The binder studied here covers a surface made mostly of loops on a DUF1272 domain-containing protein from Pseudomonadota, where hydrophobic side chains and exposed backbone lie between acidic and basic residues. The binder is a nanobody, and each chain is numbered sequentially. All structures and binding outcomes come from computation, not from experiment.

Target sequence: MRTPRPIPSPAQEIPMLALRPGCECCDRDLPPDSTEARICTYECTFCADCVENKLHGICPNCGGELVKRPRRPAAMLARHPASTERIHHPERCRNAA

Starting nanobody: QVQLVESGGRLVQTGGSLRLSCAASGDTSSIIEMGWFRQAPGKEREFVAAIYSLYGTTYYADSVAGRFTISRDNAKNTVALQMNSLKPEDTAIYYCAADAVLSIYDYEIYWGQGTQVTVSS

The predicted pose of the binder on its target:
């Protein structure tokens, strides 16, 4: 017999990825179902093209790795929508010479 | 605070080789990238080569690719630039640079004093 899962209290925030809507380098759209989004441990968000061509796999804001962002299943996305906070900081995104 | 000290710049003949060194001191654990820029007389400062701390990934300006090699000694906080097949066009003041991140979105760029490289024909 399985025990029921606890229901989070109303005051408790569930930690989850924000799923930010845009690339910080080029401002390209990165909707929650995109396979092109990459994130660092702080969830700074970039598209695959900028990661390859401008960032070389390294987050310019923390110095850590950039990995493929997991996609939230559609049913869970309906309950916990993606962030609408759009961040664009192109000054840290240097083109290779 | 990070301090950078370059060394190794001198006069060399065309086709020669030279090794530059940059020693970092201070809060070196905050450095995420080190590299080299150069400035020739009458020209703007241009990127040469860089190396990342996390994985040692390197990248180069097209004008030096295949001739220059950047490397890092993490134990000594030293970055080196091996310059081979030198040309008169490589004549410049070479600057070491370090990109340091203190916290998310809180960064500082540090520069060395520069070292003169002169390539004679």
């Amino acid at each position: 017999m399985r025990t029921p899962r606890p229901i989070p209290s109303p005051a408790q925030e569930i930690p989850m990825l924000a799923l930010r809507p845009g690339c910080e380098c080029c401002d390209r759209d990165l909707p929650p179902d995109s396979t092109e989004a990459r994130i660092c441990t702080y969830e700074c968000t970039f598209c695959a093209d900028c990661v390859e061509n401008k960032l070389h796999g390294i987050c310019p804001n923390c110095g850590g790795e950039l990995v493929k962002r997991p996609r939230r299943p559609a049913a869970m996305l309906a309950r916990h929508p993606a962030s609408t906070e759009r961040i664009h900081h192109p000054e840290r995104c240097r083109n290779a010479a | 605070q990070v301090q950078l000290v370059e060394s190794g710049g001198r006069l060399v003949q065309t086709g020669g080789s030279l090794r530059l060194s940059c020693a970092a001191s201070g809060d070196t654990s905050s450095i995420i990238e080190m590299g080299w820029f150069r400035q020739a007389p009458g020209k703007e400062r241009e990127f040469v080569a860089a190396i990342y701390s996390l994985y040692g990934t390197t990248y180069y300006a097209d004008s030096v690719a295949g001739r220059f090699t950047i490397s890092r000694d993490n134990a000594k906080n030293t970055v080196a630039l091996q310059m081979n097949s030198l040309k008169p066009e490589d004549t410049a003041i070479y600057y070491c640079a370090a990109d340091a991140v203190l916290s998310i979105y809180d960064y500082e760029i540090y520069w060395g004093q520069g070292t003169q490289v002169t390539v004679s024909s």

At the start, the binder's I32 in CDR1 rests on target P60 and G63, while E33 forms a salt bridge with target R94. CDR2 covers target H56, I58, G64 and E65. CDR3 reaches from target E24, Y42 and C44 across N61 to H89 and R92. Each variant is built on and compared with the template, the best design so far. Substitutions are always in the binder.

What happens with Y to T at position 52, in CDR2, and Y to L at position 105, in CDR3? Predicted affinity falls sharply, and the variant cannot be placed reliably on the target. In the template, Y52 lies against target H56 and I58, while Y105 hydrogen-bonds to target E24 and touches C44, N61 and H89. Neither replacement offers a broad ring, and leucine cannot make that bond, though either substitution could be responsible.

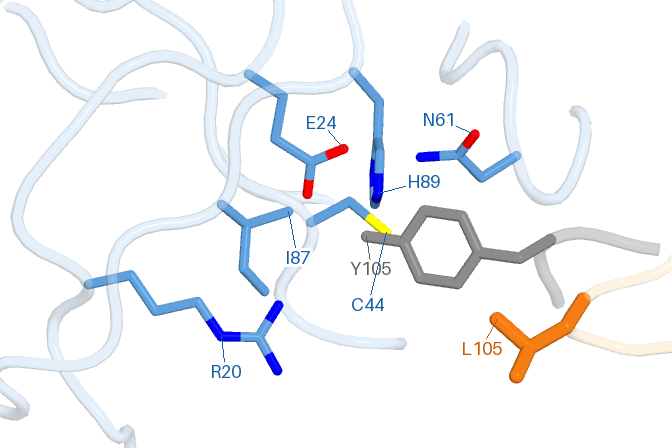
Y to L at position 105 is laid onto the earlier pose near target E24, C44, N61 and H89, with the old side chain gray, the new one orange and target residues blue. These views use one predicted model apiece and draw its polar contacts as dashes; some don't hold up in repeat predictions, and the text doesn't count them.

How does I to A at position 109, in CDR3, fare? Predicted affinity falls steeply, leaving no dependable binding mode. I109 only grazes target R92, so its direct contact does not explain the loss. Its hydrophobic bulk may instead support the shape of CDR3.

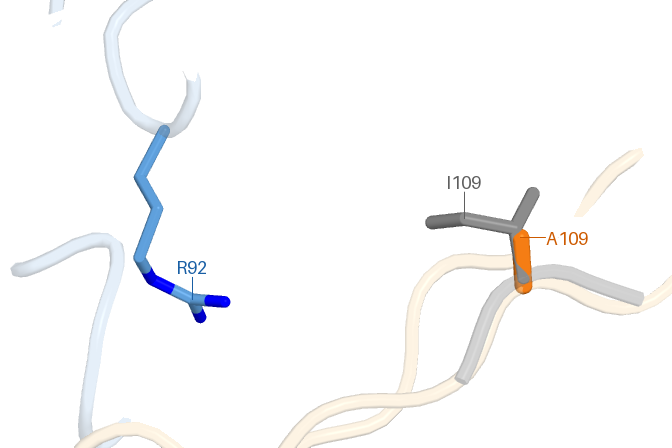
I to A at position 109 is shown beside target R92.

What follows from L to G at position 54, Y to F at 55, D to Q at 99 and Y to H at 105? The result is a large fall in predicted affinity and an uncertain placement. The template's L54 covers target I58, G64 and E65, Y55 hydrogen-bonds to target E65, and D99 pairs with target R92. The substitutions remove the leucine side chain, the hydroxyl and the negative charge, and also shrink the ring next to target E24. Their effects cannot be separated.

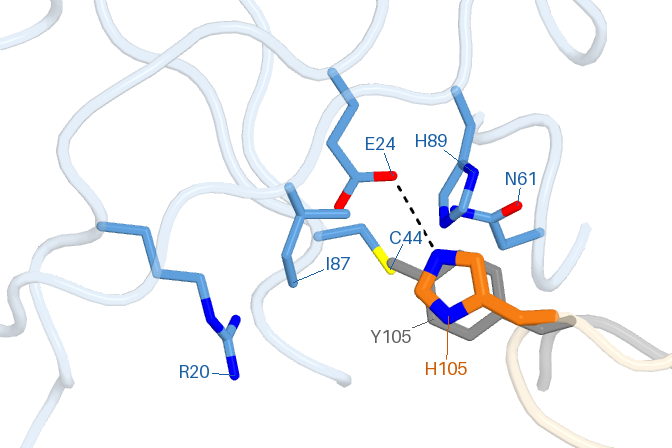
Y to H at position 105 appears with target E24, C44, N61 and H89.

What about Y to F at both positions 52 and 105? Predicted affinity falls heavily, with no trustworthy pose. Phenylalanine keeps each ring and lacks only the hydroxyl. Losing the hydrogen bond from Y105 to target E24 is a plausible cause, but position 52 may contribute too.

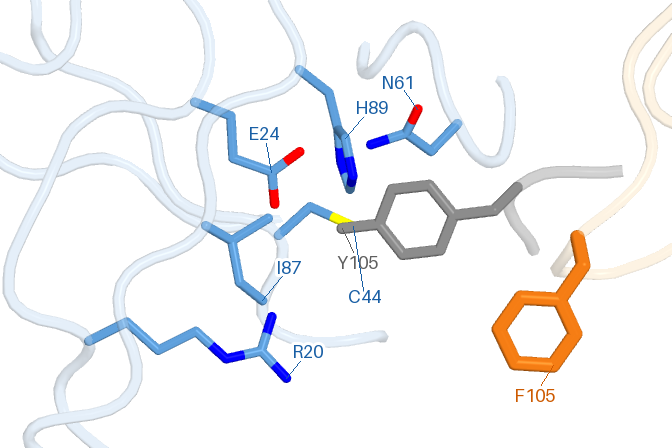
Y to F at position 105 is overlaid on the earlier pose among target E24, C44, N61 and H89.

Where do L to F at position 54, Y to Q at 55, I to L at 104 and Y to G at 107 lead? They lead to a sharp fall in predicted affinity, and the binder finds no clear position. In the template, I104 fits against target Y42, C44 and N61, and Y107 leans on target R92. Leucine branches differently, and glycine leaves no side chain to lean with. The CDR2 residues facing target E65 change as well, so no single cause stands out.

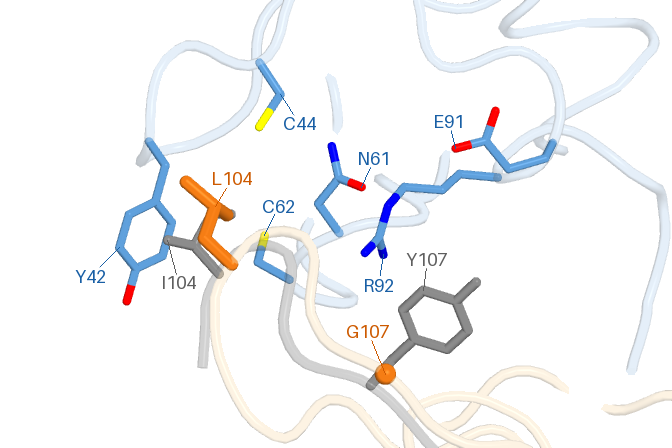
I to L at position 104 and Y to G at 107 are drawn with target Y42, C44, N61 and R92.

What does E to R at position 33, in CDR1, do? Predicted affinity rises, and this variant becomes the template. The salt bridge from E33 to target R94 is gone, and R33 sits near the similarly charged target R92, which would ordinarily be a cost. Elsewhere, however, the binder's framework F37 now meets target A96, while F47 and Y59 meet target N95. The arginine may let the target's C-terminal tail settle against the nanobody.

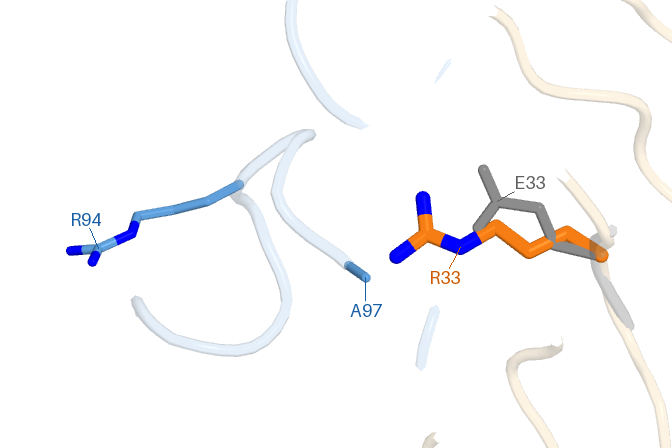
E to R at position 33 is shown with target R94 and A97.

How does the new template respond to D to R at position 99 and I to V at 104, both in CDR3? Predicted affinity falls. Position 99 trades its salt bridge with target R92 for hydrogen bonds to the backbone of target P60, R92 and A97. The shorter V104 keeps target Y42 but loses C44 and N61, and the binder's I32 moves from target P60 to C62. The new bonds apparently do not cover these losses.

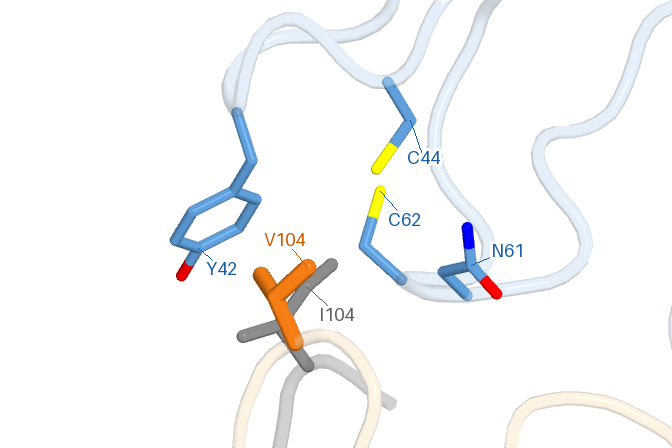
I to V at position 104 appears beside target Y42, C44, N61 and C62.

What comes of I to A at position 32, R to G at 33, Y to L at 55 and V to I at 101? Predicted affinity falls a long way, and no reliable complex emerges. Alanine offers less to target P60 and G63 than I32, glycine removes the recently added arginine, and leucine cannot hydrogen-bond to target E65. Isoleucine adds bulk where V101 meets target N61. Any of these could matter.

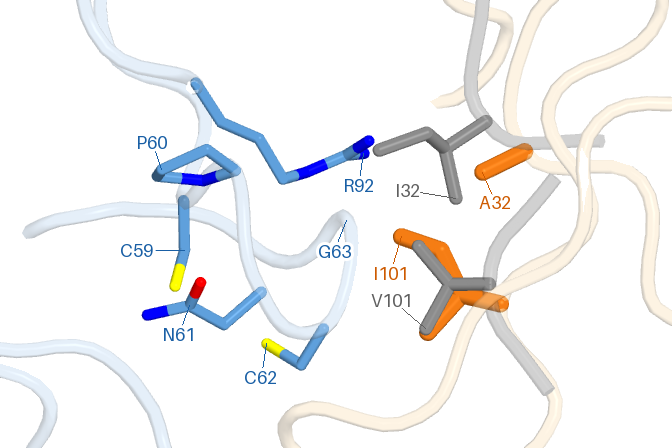
V to I at position 101 and I to A at 32 are drawn near target P60, N61 and G63.

What is the effect of Y to H at position 59, in CDR2? Predicted affinity holds about level, so the template stays. Y59 rests on target H56 and N95, whereas the smaller H59 keeps H56, adds a hydrogen bond to it and gives up N95. The gain and loss seem to cancel.

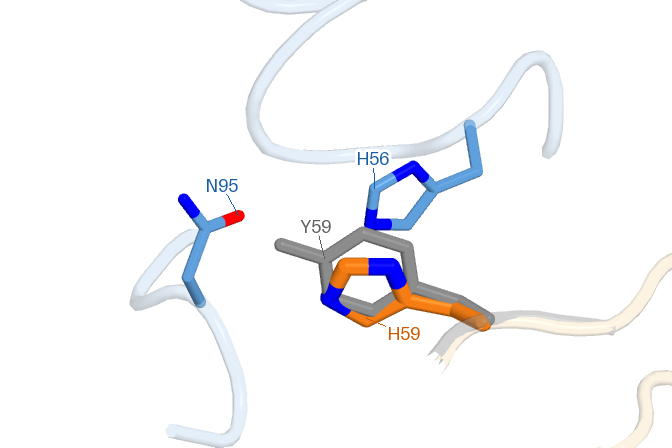
Y to H at position 59 is shown with target H56 and N95.

And I to Q at position 109? Predicted affinity falls. I109 brushes target R92 and A97, but Q109 makes no lasting contact, and the salt bridge from the binder's D99 to target R92 disappears. Together with the alanine result, this suggests that a sizeable hydrophobic residue here helps position its CDR3 neighbors.

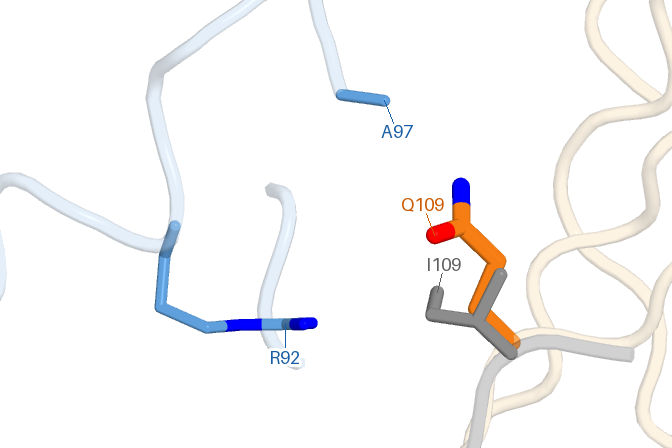
I to Q at position 109 appears with target R92 and A97.

What happens with S to L at position 29, D to R at 99, A to S at 100 and I to V at 109? This combination brings a fall in predicted affinity. Positions 29 and 100 make no stable target contact before or after. R99 again exchanges the salt bridge for bonds to the backbone of target P60, R92 and A97, and V109 settles on A97. Meanwhile, the binder's I32 loses target P60 and Y52 loses target H56, so gains at the tail may be offset elsewhere.

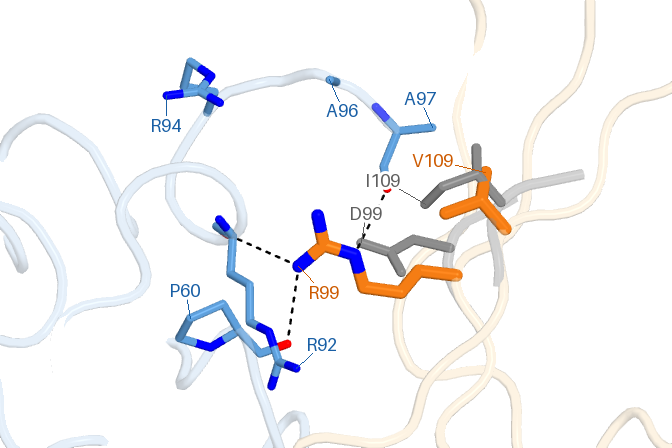
D to R at position 99 and I to V at 109 are drawn with target P60, R92 and A97.

How do L to Q at position 54 and Y to H at 107 fare? Predicted affinity rises, and both substitutions enter the template. Y107 simply leans on target R92, whereas H107 lies against both N61 and R92, hydrogen-bonding to R92 and to the backbone of N61. Q54 gives up the leucine's hold on target I58, G64 and E65 and only skims G63. The binder's Y55 loses its bond to target E65 and rests on G64, while Y52 shifts from target H56 to G63. Histidine's compact ring, able to donate and accept hydrogen bonds, is the likelier source of the gain, although neither substitution is tested alone.

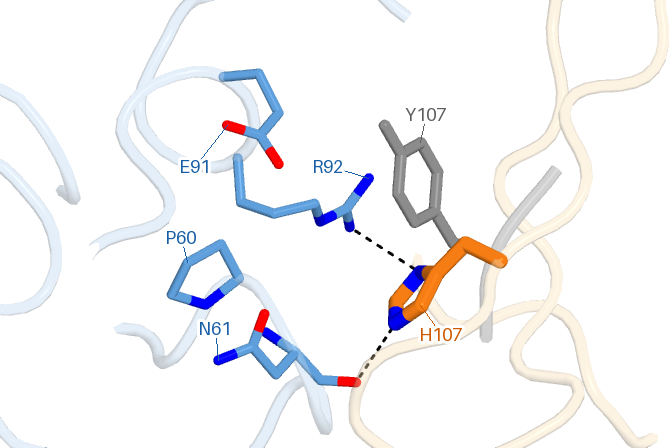
Y to H at position 107 is shown beside target N61 and R92.

What follows from Y to V at position 52 and Y to N at 59? Predicted affinity falls sharply. V52 keeps target I58 but loses G63. N59 makes only glancing contact with target H56, A96 and A97, where the tyrosine sits against H56 and N95. The binder's T57 also leaves target I58, although Y55 reaches it. The smaller side chains probably leave this surface too thinly covered.

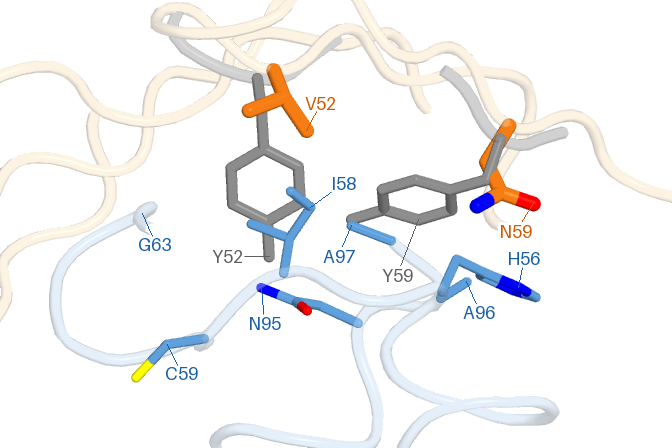
Y to V at position 52 and Y to N at 59 appear with target H56, I58, G63 and N95.

What about I to V at position 32, R to P at 33, Y to K at 52 and D to S at 99? A steep fall in predicted affinity follows, with no convincing pose. Valine shortens the side chain facing target C62 and G63, proline constrains CDR1, lysine brings charge to the hydrophobic target I58, and serine cannot form the salt bridge with target R92. Their separate contributions are unknown.

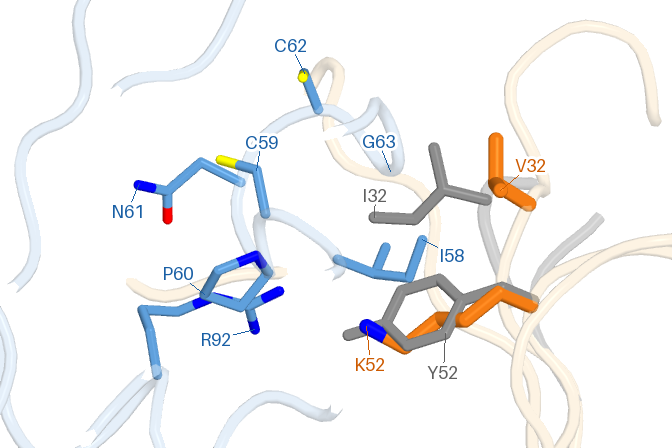
Y to K at position 52 and I to V at 32 are laid onto the earlier pose near target I58, C62 and G63.

What does Y to H at position 59 do in the current template? Predicted affinity is essentially unchanged, and the substitution is not kept. H59 retains target H56 and N95, adds L55 and hydrogen-bonds to N95, while the binder's T58 backbone bonds to target H56. These extra contacts bring no clear benefit, and either ring seems to suit the site.

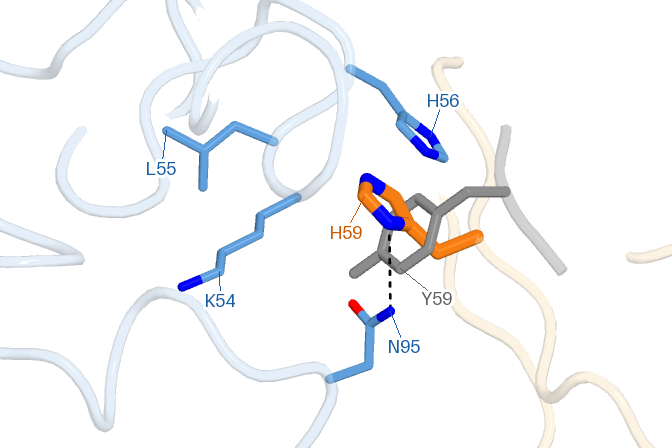
Y to H at position 59 is drawn with target L55, H56 and N95.

What is the effect of R to E at position 33, restoring the starting residue? Predicted affinity falls. The like-charge pairing with target R92 is relieved, but E33 finds no steady partner and does not recover its salt bridge with target R94. The binder's Y52 also loses target G63. Arginine is thus preferred in both backgrounds, perhaps for its influence on the surrounding fit.

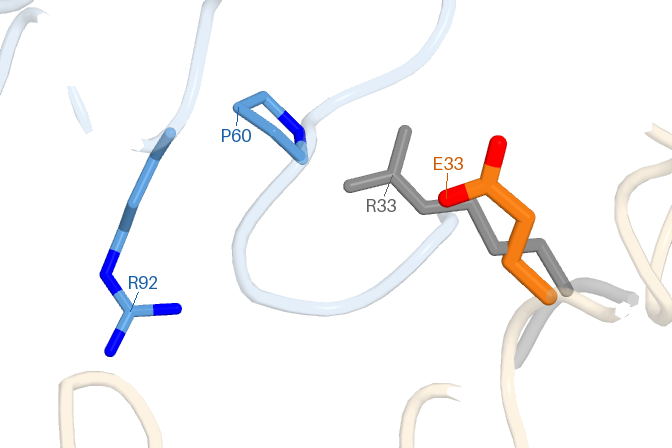
R to E at position 33 is shown near target P60 and R92.

Where do Y to Q at position 55, Y to S at 59, D to N at 99 and I to V at 109 lead? Predicted affinity falls heavily, and the binder shifts on the target. Q55 loses target G64, and S59 loses target H56 and N95. N99 replaces the salt bridge to target R92 with faint contacts to I58 and A97. V109 gains target A97, which seems little compensation for the missing rings and charge.

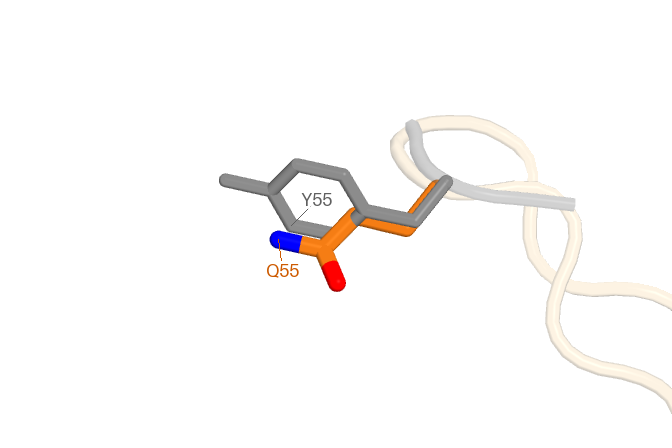
Y to Q at position 55 is shown with the old binder laid onto the new pose and no target residue close enough to draw.

How do D to R at position 99 and I to T at 109 fare? The pair produces a large fall in predicted affinity. R99 puts positive charge next to target R92 in place of the salt bridge, without the backbone bonds it forms in earlier variants, and H107 loses its hydrogen bond to target R92. T109 gains contact with target A97, but a small polar residue may support CDR3 poorly.

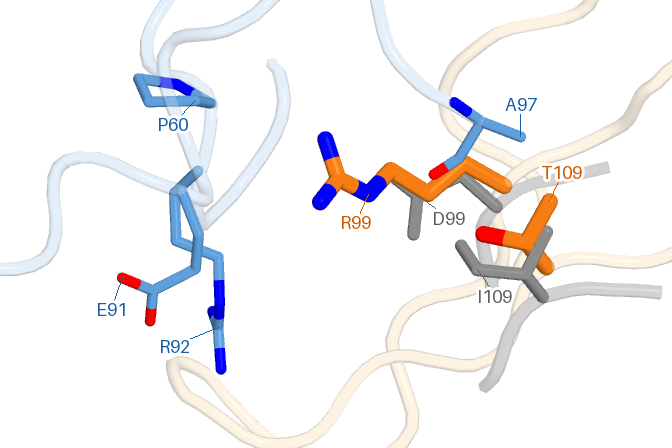
D to R at position 99 and I to T at 109 appear with target R92 and A97.

What comes of Y to H at position 59, D to R at 99, V to A at 101 and I to V at 104? Predicted affinity rises, and all these substitutions are kept. H59 lies on target L55 and H56 rather than H56 and N95. R99 gives up the salt bridge and sits near the like charge of target R92, but also rests on A97 and bonds to its backbone. A101, like the valine, only grazes target N61, and V104 holds target Y42 and N61 while losing C62. The binder's Y52 gains target P60 and Y55 gains target I58, although H107 loses its bond to target R92. R99 with V104 lowers predicted affinity in an earlier template, so their value appears to depend on their neighbors, and no single substitution can take the credit.

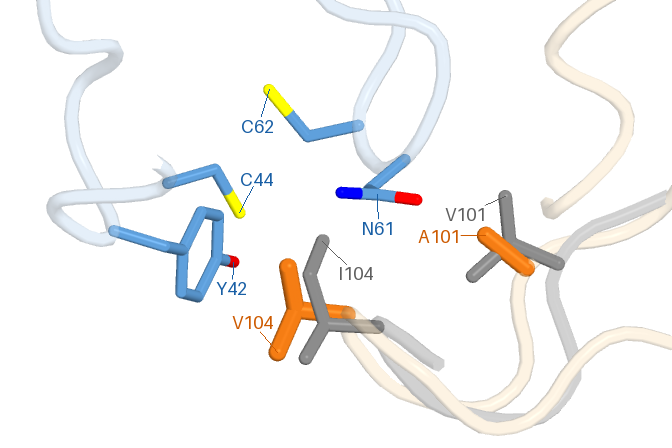
I to V at position 104 and V to A at 101 are drawn with target Y42, C44, N61 and C62.

This variant is the best design overall, with a confidently modelled interface and predicted affinity far above the start. It carries the substituted residues R33, Q54, H59, R99, A101, V104 and H107.

Final nanobody: QVQLVESGGRLVQTGGSLRLSCAASGDTSSIIRMGWFRQAPGKEREFVAAIYSQYGTTHYADSVAGRFTISRDNAKNTVALQMNSLKPEDTAIYYCAARAALSVYDHEIYWGQGTQVTVSS

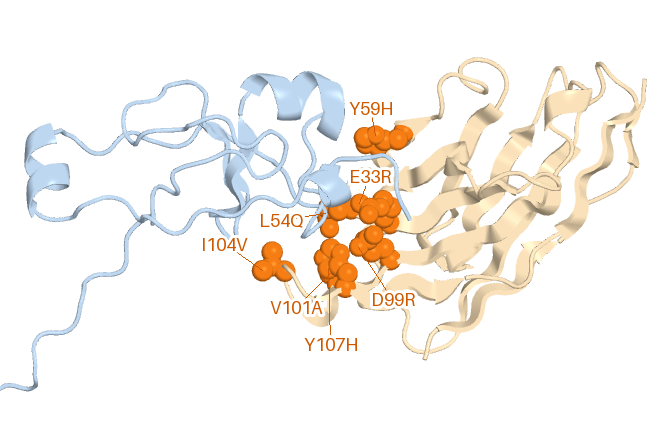
The whole final complex shows the target in pale blue and the binder in pale orange, with side chains that differ from the start as orange spheres.

For this target, the predictions favor rings in CDR2: the binder's Y52 and Y55 over target I58 and the nearby glycines, and tyrosine or histidine at position 59 against target H56. In CDR3 they favor Y105, which bonds to target E24 and spans C44, N61, I87 and H89. Every variant replacing it fares far worse, though always alongside other substitutions. Beside it, the preferred design has a branched hydrophobic residue at 104 against target Y42, and H107 bonded to the backbone of target N61.

The target's tail is held by the binder's R33 and R99, both bonded to the backbone of target A97, with F37, F47, I109 and W111 providing a hydrophobic surface. Arginine at 33 and isoleucine at 109 have the clearest support from single substitutions, whereas arginine at 99 is favored in only one combination. The predictions argue against glutamate at 33, alanine or glutamine at 109, and replacing several interface rings with smaller side chains. They also caution against choosing charges just to pair with the target's arginines, since the best design keeps none of its starting salt bridges.